# Recognising a Strand-and-Loop Face: A Nanobody Case Study

D105 was the most distinctive residue of this site: an acid at the edge of a surface made largely of small, hydrophobic and amide side chains. The surface belonged to a DUF583-containing protein from Desulfobacterales. Its strands supplied V93, V94, L100, N101, V104 and C106, and its loops supplied D91, N96, G97 and S98.

The binder was a nanobody, numbered sequentially along the chain shown. At the outset its R100, in CDR3, formed a salt bridge with the target's D105, and L99 lay against the same acid. In CDR2, V50, S52 and A58 covered the target's V93 and V94, while framework D61 held N101 and framework K64 reached G97 and T99. All structures here were modelled, and every verdict on binding is a prediction resting on a computed judgement of the interface, not a measurement.

Target sequence: MAKKTQPLSIIDQGLIIRGNIECDGELIIKGQVFGNIKAETLVIADTGIVESDCEVKNIIIGGDYNGNLTANGIMKILSTGKCSGKVLCQDMVVENGSTLNASVDCSLTD

Starting nanobody, the first lead: DVQLVESGGGLVQPGGSLRLSCAASESFIRGKMMAWYRQGPGEQRELVAVISADGGTAYADSVKGRFTISRDNAKNMVYLLMSNLRPEDTAVYYCNRGLRGPWGQGTQVTVSS

The predicted pose of the binder on its target:
């Protein structure tokens, strides 16, 4: 039985996108994104700069994030990560050294 | 079923220290991040610090380097050690993991000369 893999999209360092991104699978951002993002899994690399309203299931923040974030699954902020704005999530894991200047609401869905 | 009890506040001079405590019911704290919030006069509650279940920590820029959040999972306790206190740290401090409650009574911290 063939295994169906999730698409992987990469916005590499040096790319600047302004607009709306809708991705069915994983999106890795090493560059800069301004606007709106909808994805299954969003990874902001340590070089990444994201200023967007985001609706995701899972997110890993290793770079700079600012905006309105809804994460319906796993949210993690790495030691290099900075998160600002508003965050609605189910739970959050942070690494020592990360910065969080956000309005955070980790409400349970139950 | 959820119980949140903050304590340890008081009146302190600028540059002083306080240790806040939060007792939470196990059902509220087990396996979850916890946070300290504060609300100054006429202000909205703002996040101060978070600690995830595995012990990782993050802080607002305004308190980074001065405050230390910690937890004791066996005792269902969360702590906030506040050092080098400033008048702008004056607020009622609450522990929680969300903005919509339930909320405890909070504990008042007043930094005044």

## 1. S52L/R100G

S52, in CDR2, lay against the target's V93, and its side chain hydrogen-bonded to the backbone of V94. R100, in CDR3, made the salt bridge with D105. Against the target, S52L/R100G was predicted to make for a much worse binder, so the current lead stayed. Neither new residue could be placed with confidence. A likely reason is that glycine has no charge to offer D105, though the mutations were not separated.

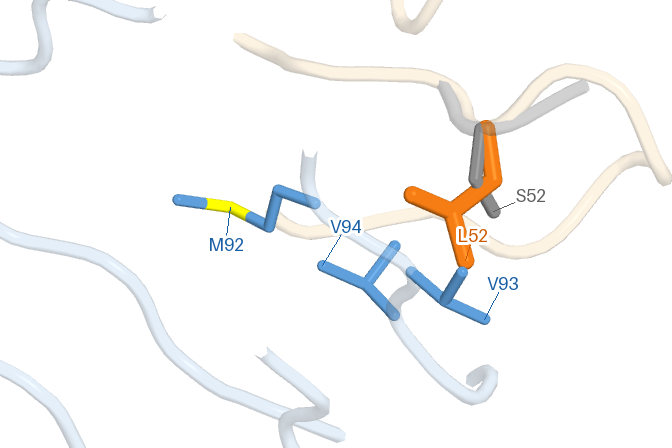
Close-up of S52L laid onto the earlier design's pose, with the old side chain gray, the new one orange and the target's M92, V93 and V94 blue. Dashes in these pictures mark polar contacts in a single prediction; the discussion ignores those that don't recur across predictions.

## 2. D54M/R100Y

D54, in CDR2, only grazed the target's V93 and V94; R100 again supplied the salt bridge to D105. The D54M/R100Y variant was set against the current lead, and its predicted binding to the target was found to be far inferior. The lead was kept. The model gave no dependable placement for M54 or Y100. Tyrosine is neutral, so loss of the charge pairing probably contributed, but D54M may have mattered too.

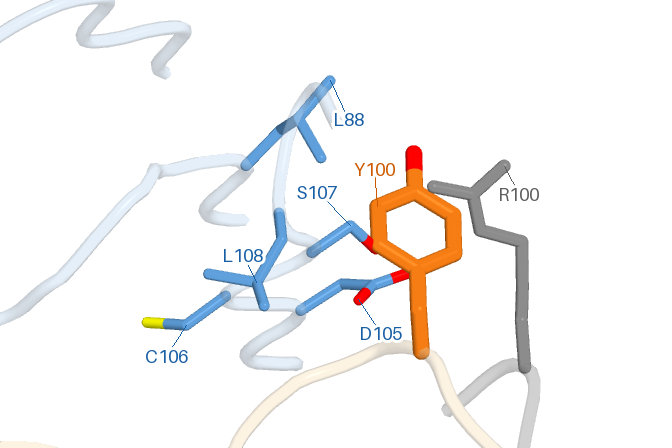
Close-up of R100Y laid onto the earlier design's pose, with the target's L88, D105, C106, S107 and L108.

## 3. V50Y/Y59G

V50, in CDR2, nestled against the target's V94 and L100. Y59, at the end of the same loop, paired backbone to backbone with L100. Note re V50Y/Y59G: predicted to weaken affinity for the target greatly. The lead did not change. Contacts for Y50 and G59 could not be assigned reliably. Tyrosine is much larger than valine and may have been too bulky for this close-packed spot; the share owed to Y59G is unknown.

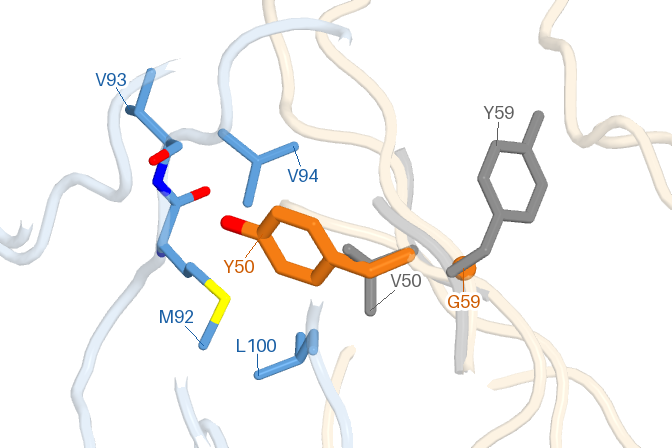
Close-up of V50Y and Y59G laid onto the earlier design's pose, with the target's M92, V93, V94 and L100.

## 4. A58Q/L99F

A58, in CDR2, sat against the target's V94 and S98, and L99, in CDR3, against D105. Against the target, A58Q/L99F was predicted to make for a much worse binder, and the lead was retained. Neither replacement settled into a trustworthy position. Glutamine is longer and more polar than alanine, which may have suited the surface around V94 poorly. L99F could equally have been at fault.

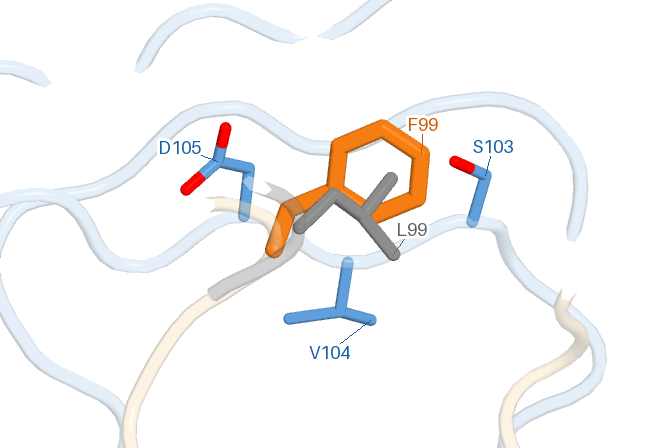
Close-up of L99F laid onto the earlier design's pose, with the target's S103, V104 and D105.

## 5. S52V/T57K

S52 touched V93 and hydrogen-bonded through its side chain to the backbone of V94. T57, also in CDR2, hydrogen-bonded to the target's N96 through both its backbone and its side chain. The S52V/T57K variant was set against the current lead, and its predicted binding to the target was found to be far inferior. The lead stood. No new contacts could be trusted. Valine cannot make serine's side-chain hydrogen bond, a plausible cost, while the effect of T57K remained unresolved.

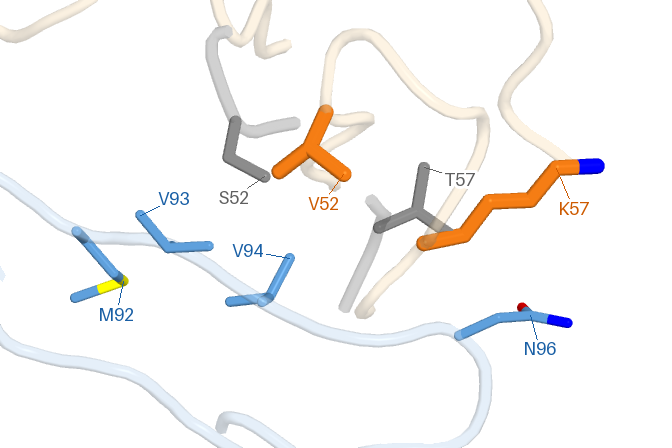
Close-up of T57K and S52V, with the target's M92, V93, V94 and N96.

## 6. K32Y/L99A

K32, in CDR1, brushed the target's Q90 and D91; L99 lay against D105. Note re K32Y/L99A: predicted to weaken affinity for the target greatly. The lead carried on unchanged. Y32 and A99 both lacked a reliable modelled placement. Alanine is much smaller than leucine and probably covered less of the surface near D105, although K32Y also removed a positive charge.

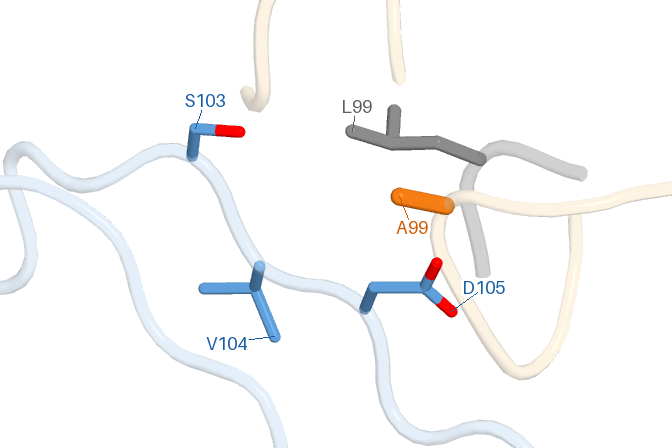
Close-up of L99A laid onto the earlier design's pose, with the target's S103, V104 and D105.

## 7. K32V/Y59I

K32 had the same light contact with Q90 and D91, and Y59 paired through its backbone with the target's L100. Against the target, K32V/Y59I was predicted to make for a much worse binder, leaving the lead in place. The new residues' contacts were too uncertain to read. Valine, like the tyrosine tried before it, lacks lysine's positive charge, which may have helped near the acidic D91. Y59I could not be ruled out as the cause.

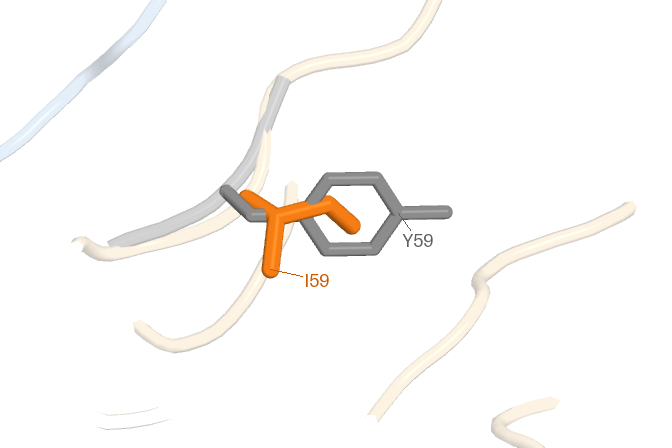
Close-up of Y59I laid onto the earlier design's pose, with no target residue close enough to be drawn.

## 8. M33R/Y59H

M33, in CDR1, hydrogen-bonded through its backbone to the target's D91 and lay against C106. Y59 kept its backbone pairing with L100. The M33R/Y59H variant was set against the current lead, and its predicted binding to the target was found to be inferior, so the lead remained. Here the new contacts were legible: R33 still touched C106 but no longer bonded to D91, while H59 preserved the pairing with L100. The lost bond to D91 is the visible difference and may explain the decline.

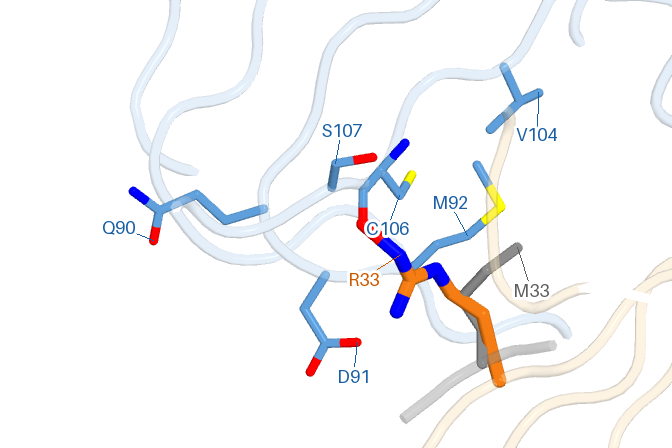
Close-up of M33R, with the target's Q90, D91, M92, V104, C106 and S107.

## 9. G56Y/R97Y

G56, in CDR2, skimmed the target's V94 and N96. R97, in CDR3, paired backbone to backbone with C106. Note re G56Y/R97Y: predicted to weaken affinity for the target greatly. The lead was not replaced. Neither tyrosine was placed convincingly. Glycine has no side chain, so a large ring at position 56 may have crowded the loop; R97Y was an equally possible source of harm.

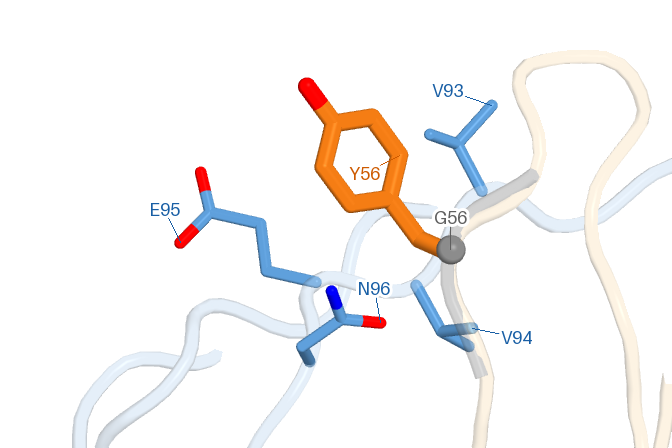
Close-up of G56Y laid onto the earlier design's pose, with the target's V93, V94, E95 and N96.

## 10. S52G/G56S

S52 contributed its contact with V93 and its side-chain bond to the backbone of V94; G56 merely skirted V94 and N96. Against the target, S52G/G56S was predicted to make for a much worse binder, and the lead held. The model offered no secure position for either residue. Glycine at 52 removes the hydroxyl altogether, a likely loss, though G56S was not tested apart from it.

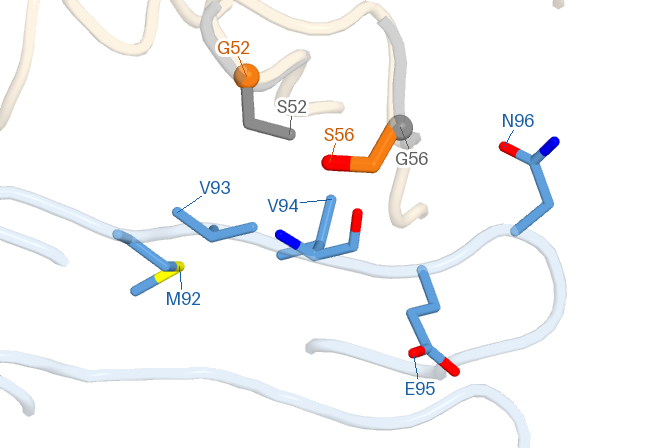
Close-up of S52G and G56S laid onto the earlier design's pose, with the target's M92, V93, V94, E95 and N96.

## 11. F28Y/G101E

F28, in CDR1, and G101, in CDR3, had no steady contact with the target. The F28Y/G101E variant was set against the current lead, and its predicted binding to the target was found to be far inferior. The lead was unchanged. No reliable contacts emerged for Y28 or E101. Glutamate brought a negative charge to the loop that met D105, so repulsion is a possible cause, but the contacts do not establish it.

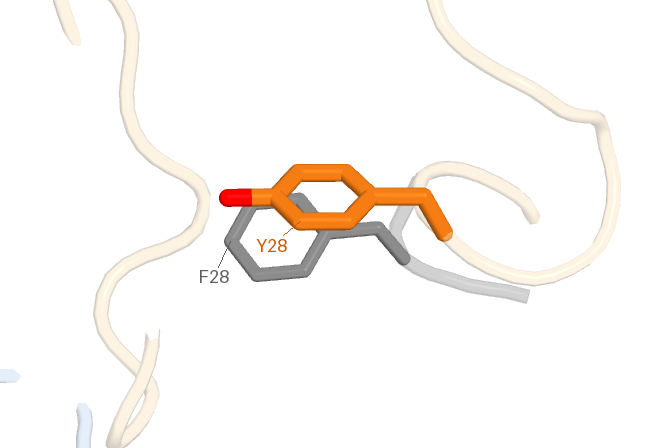
Close-up of F28Y laid onto the earlier design's pose, with no target residue close enough to be drawn.

## 12. R97E/G98L

R97 paired through its backbone with the target's C106, and neighbouring G98 lightly met V104, D105 and C106. Note re R97E/G98L: predicted to weaken affinity for the target greatly. The lead was kept. Both new side chains were left without a dependable placement. R97E reversed a charge close to the acidic D105, which would be expected to hurt; the contribution of G98L stayed open.

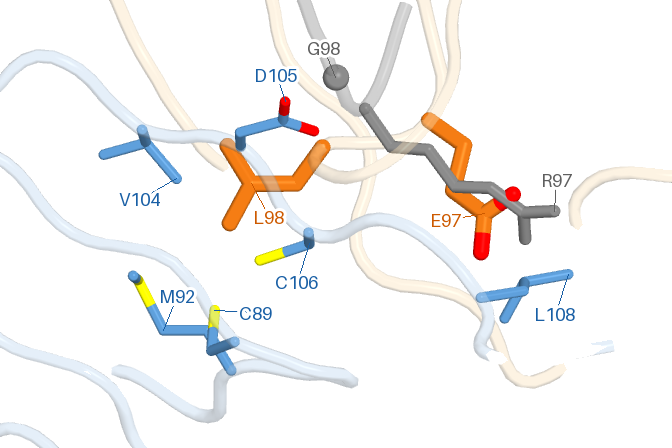
Close-up of G98L and R97E laid onto the earlier design's pose, with the target's C89, M92, V104, D105, C106 and L108.

## 13. Y59W/L99A

Y59 held its backbone pairing with the target's L100, and L99 its contact with D105. Against the target, Y59W/L99A was predicted to make for a much worse binder. The lead survived. Where W59 and A99 would sit remained unclear. The shortened side chain at 99 had also featured in an earlier weak variant, so lost coverage is a reasonable suspicion, but Y59W was never isolated.

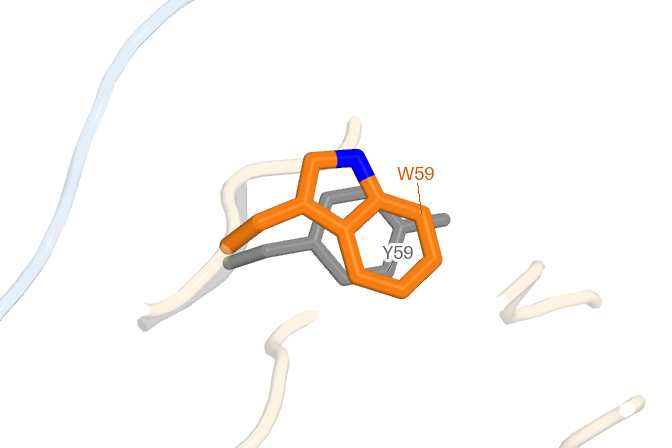
Close-up of Y59W, with no target residue close enough to be drawn.

## 14. G56R/G98S

G56 grazed V94 and N96, and G98 lightly touched V104, D105 and C106. The G56R/G98S variant was set against the current lead, and its predicted binding to the target was found to be far inferior, so the lead persisted. Neither substitution yielded readable contacts. Arginine's bulk may have been unwelcome at 56, as tyrosine's may have been, yet G98S could also have contributed.

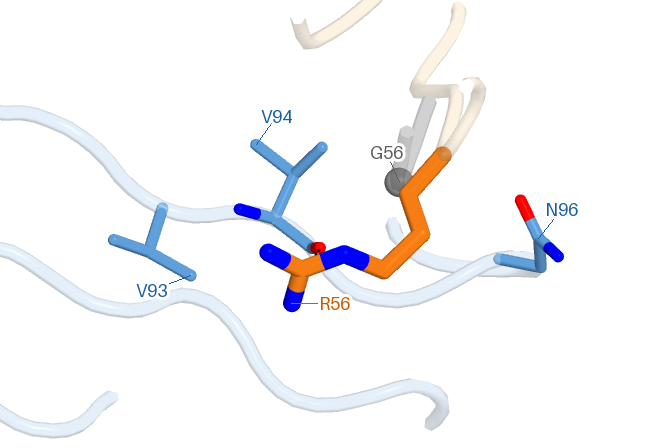
Close-up of G56R, with the target's V93, V94 and N96.

## 15. T57R/A58G

T57 hydrogen-bonded to N96 through backbone and side chain, and A58 rested against V94 and S98. Note re T57R/A58G: predicted to improve affinity for the target. This variant became the current lead. R57 kept only the backbone bond to N96, and G58 made just slight contact with V94 and S98, but Y59 gained a backbone pairing with S98. The smaller glycine may have eased that approach, though the pair was not separated.

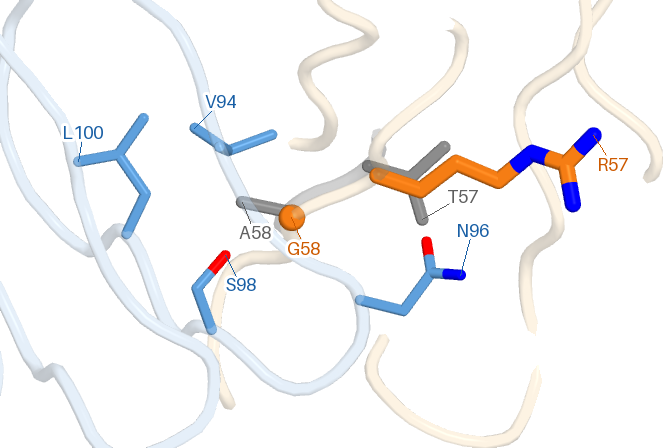
Close-up of T57R and A58G, with the target's V94, N96, S98 and L100.

## 16. S52I/L99H

In the new lead, S52 still met V93 and bonded through its side chain to the backbone of V94, while L99 now lay against S103. Against the target, S52I/L99H was predicted to make for a much worse binder, and the lead with R57 and G58 stayed. I52 and H99 had no trustworthy contacts. Isoleucine cannot supply serine's hydrogen bond, a probable loss; L99H may have added to it.

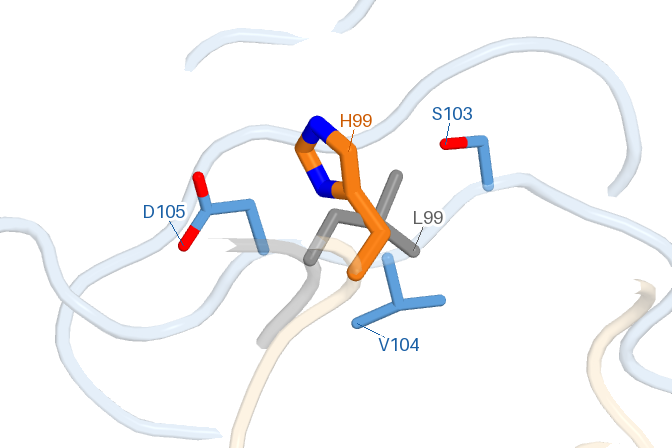
Close-up of L99H, with the target's S103, V104 and D105.

## 17. F28Y/Y59F

F28 had no steady contact with the target; Y59 paired through its backbone with S98 and L100. The F28Y/Y59F variant was set against the current lead, and its predicted binding to the target was found to be superior. It became the lead. Y28 still made no steady contact, and F59 kept both pairings. Elsewhere, L47 met V104, R97 paired with C106 and the backbone of L99 bonded to D105. Tyrosine's hydroxyl at 59 was apparently dispensable; the contacts do not show what caused the wider gains.

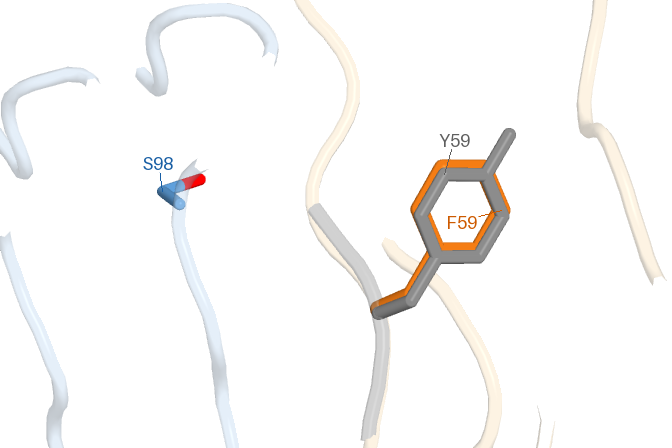
Close-up of Y59F, with the target's S98.

## 18. R57Q/G98R

R57 bonded through its backbone to N96, and G98 lightly touched D105, C106 and S107. Note re R57Q/G98R: predicted to improve affinity for the target. This variant took over as lead. Q57 kept the backbone bond, while R98 lay against S107. L47 moved from V104 to A102, K64 gained contact with G97, and L99 with S103. Arginine's length probably let position 98 reach S107, although R57Q was not tested alone.

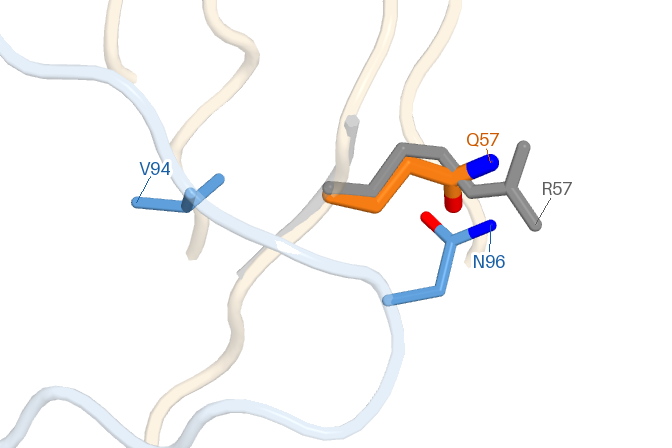
Close-up of R57Q, with the target's V94 and N96.

## The design that emerged

The last lead was the best overall, predicted to bind far better than the starting nanobody. It carried Y28, Q57, G58, F59 and R98.

Final sequence: DVQLVESGGGLVQPGGSLRLSCAASESYIRGKMMAWYRQGPGEQRELVAVISADGGQGFADSVKGRFTISRDNAKNMVYLLMSNLRPEDTAVYYCNRRLRGPWGQGTQVTVSS

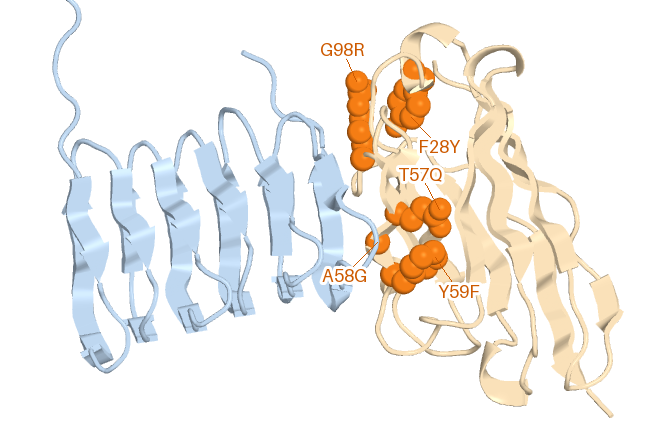
The whole final complex, with the target pale blue, the binder pale orange and the side chains that differ from the start shown as orange spheres.

## What this target wants from a binder

The predictions favor a CDR2 that lies close to the target's V93, V94, N96, S98 and L100. Position 52 calls for a small side chain able to hydrogen-bond: serine was kept, and leucine, valine, glycine and isoleucine all appeared in much weaker variants. Position 50 seems to suit a compact hydrophobe. Glycine is the safer choice at 56, and a very small residue at 58. At 57 the backbone bond to N96 mattered more visibly than the side chain, since arginine and glutamine both appeared in improved variants. Phenylalanine served well at 59, where the backbone does the recorded work.

In CDR3, the predictions favor leucine at 99; phenylalanine, alanine and histidine all accompanied large losses. Arginine is favored at 97 and, in the later background, at 98. R100 deserves caution: both replacements coincided with large losses, yet its salt bridge to D105 was not among the final design's confident contacts. In CDR1, K32 and M33 are best left alone. The framework's D61, holding N101, and K64, reaching G97 and T99, were never altered and are sensible to preserve.

The patterns to avoid are added negative charge near D105, greasy replacements for S52, and side chains at G56. Because mutations always came in pairs, these remain inferences about positions, not proven effects of single residues.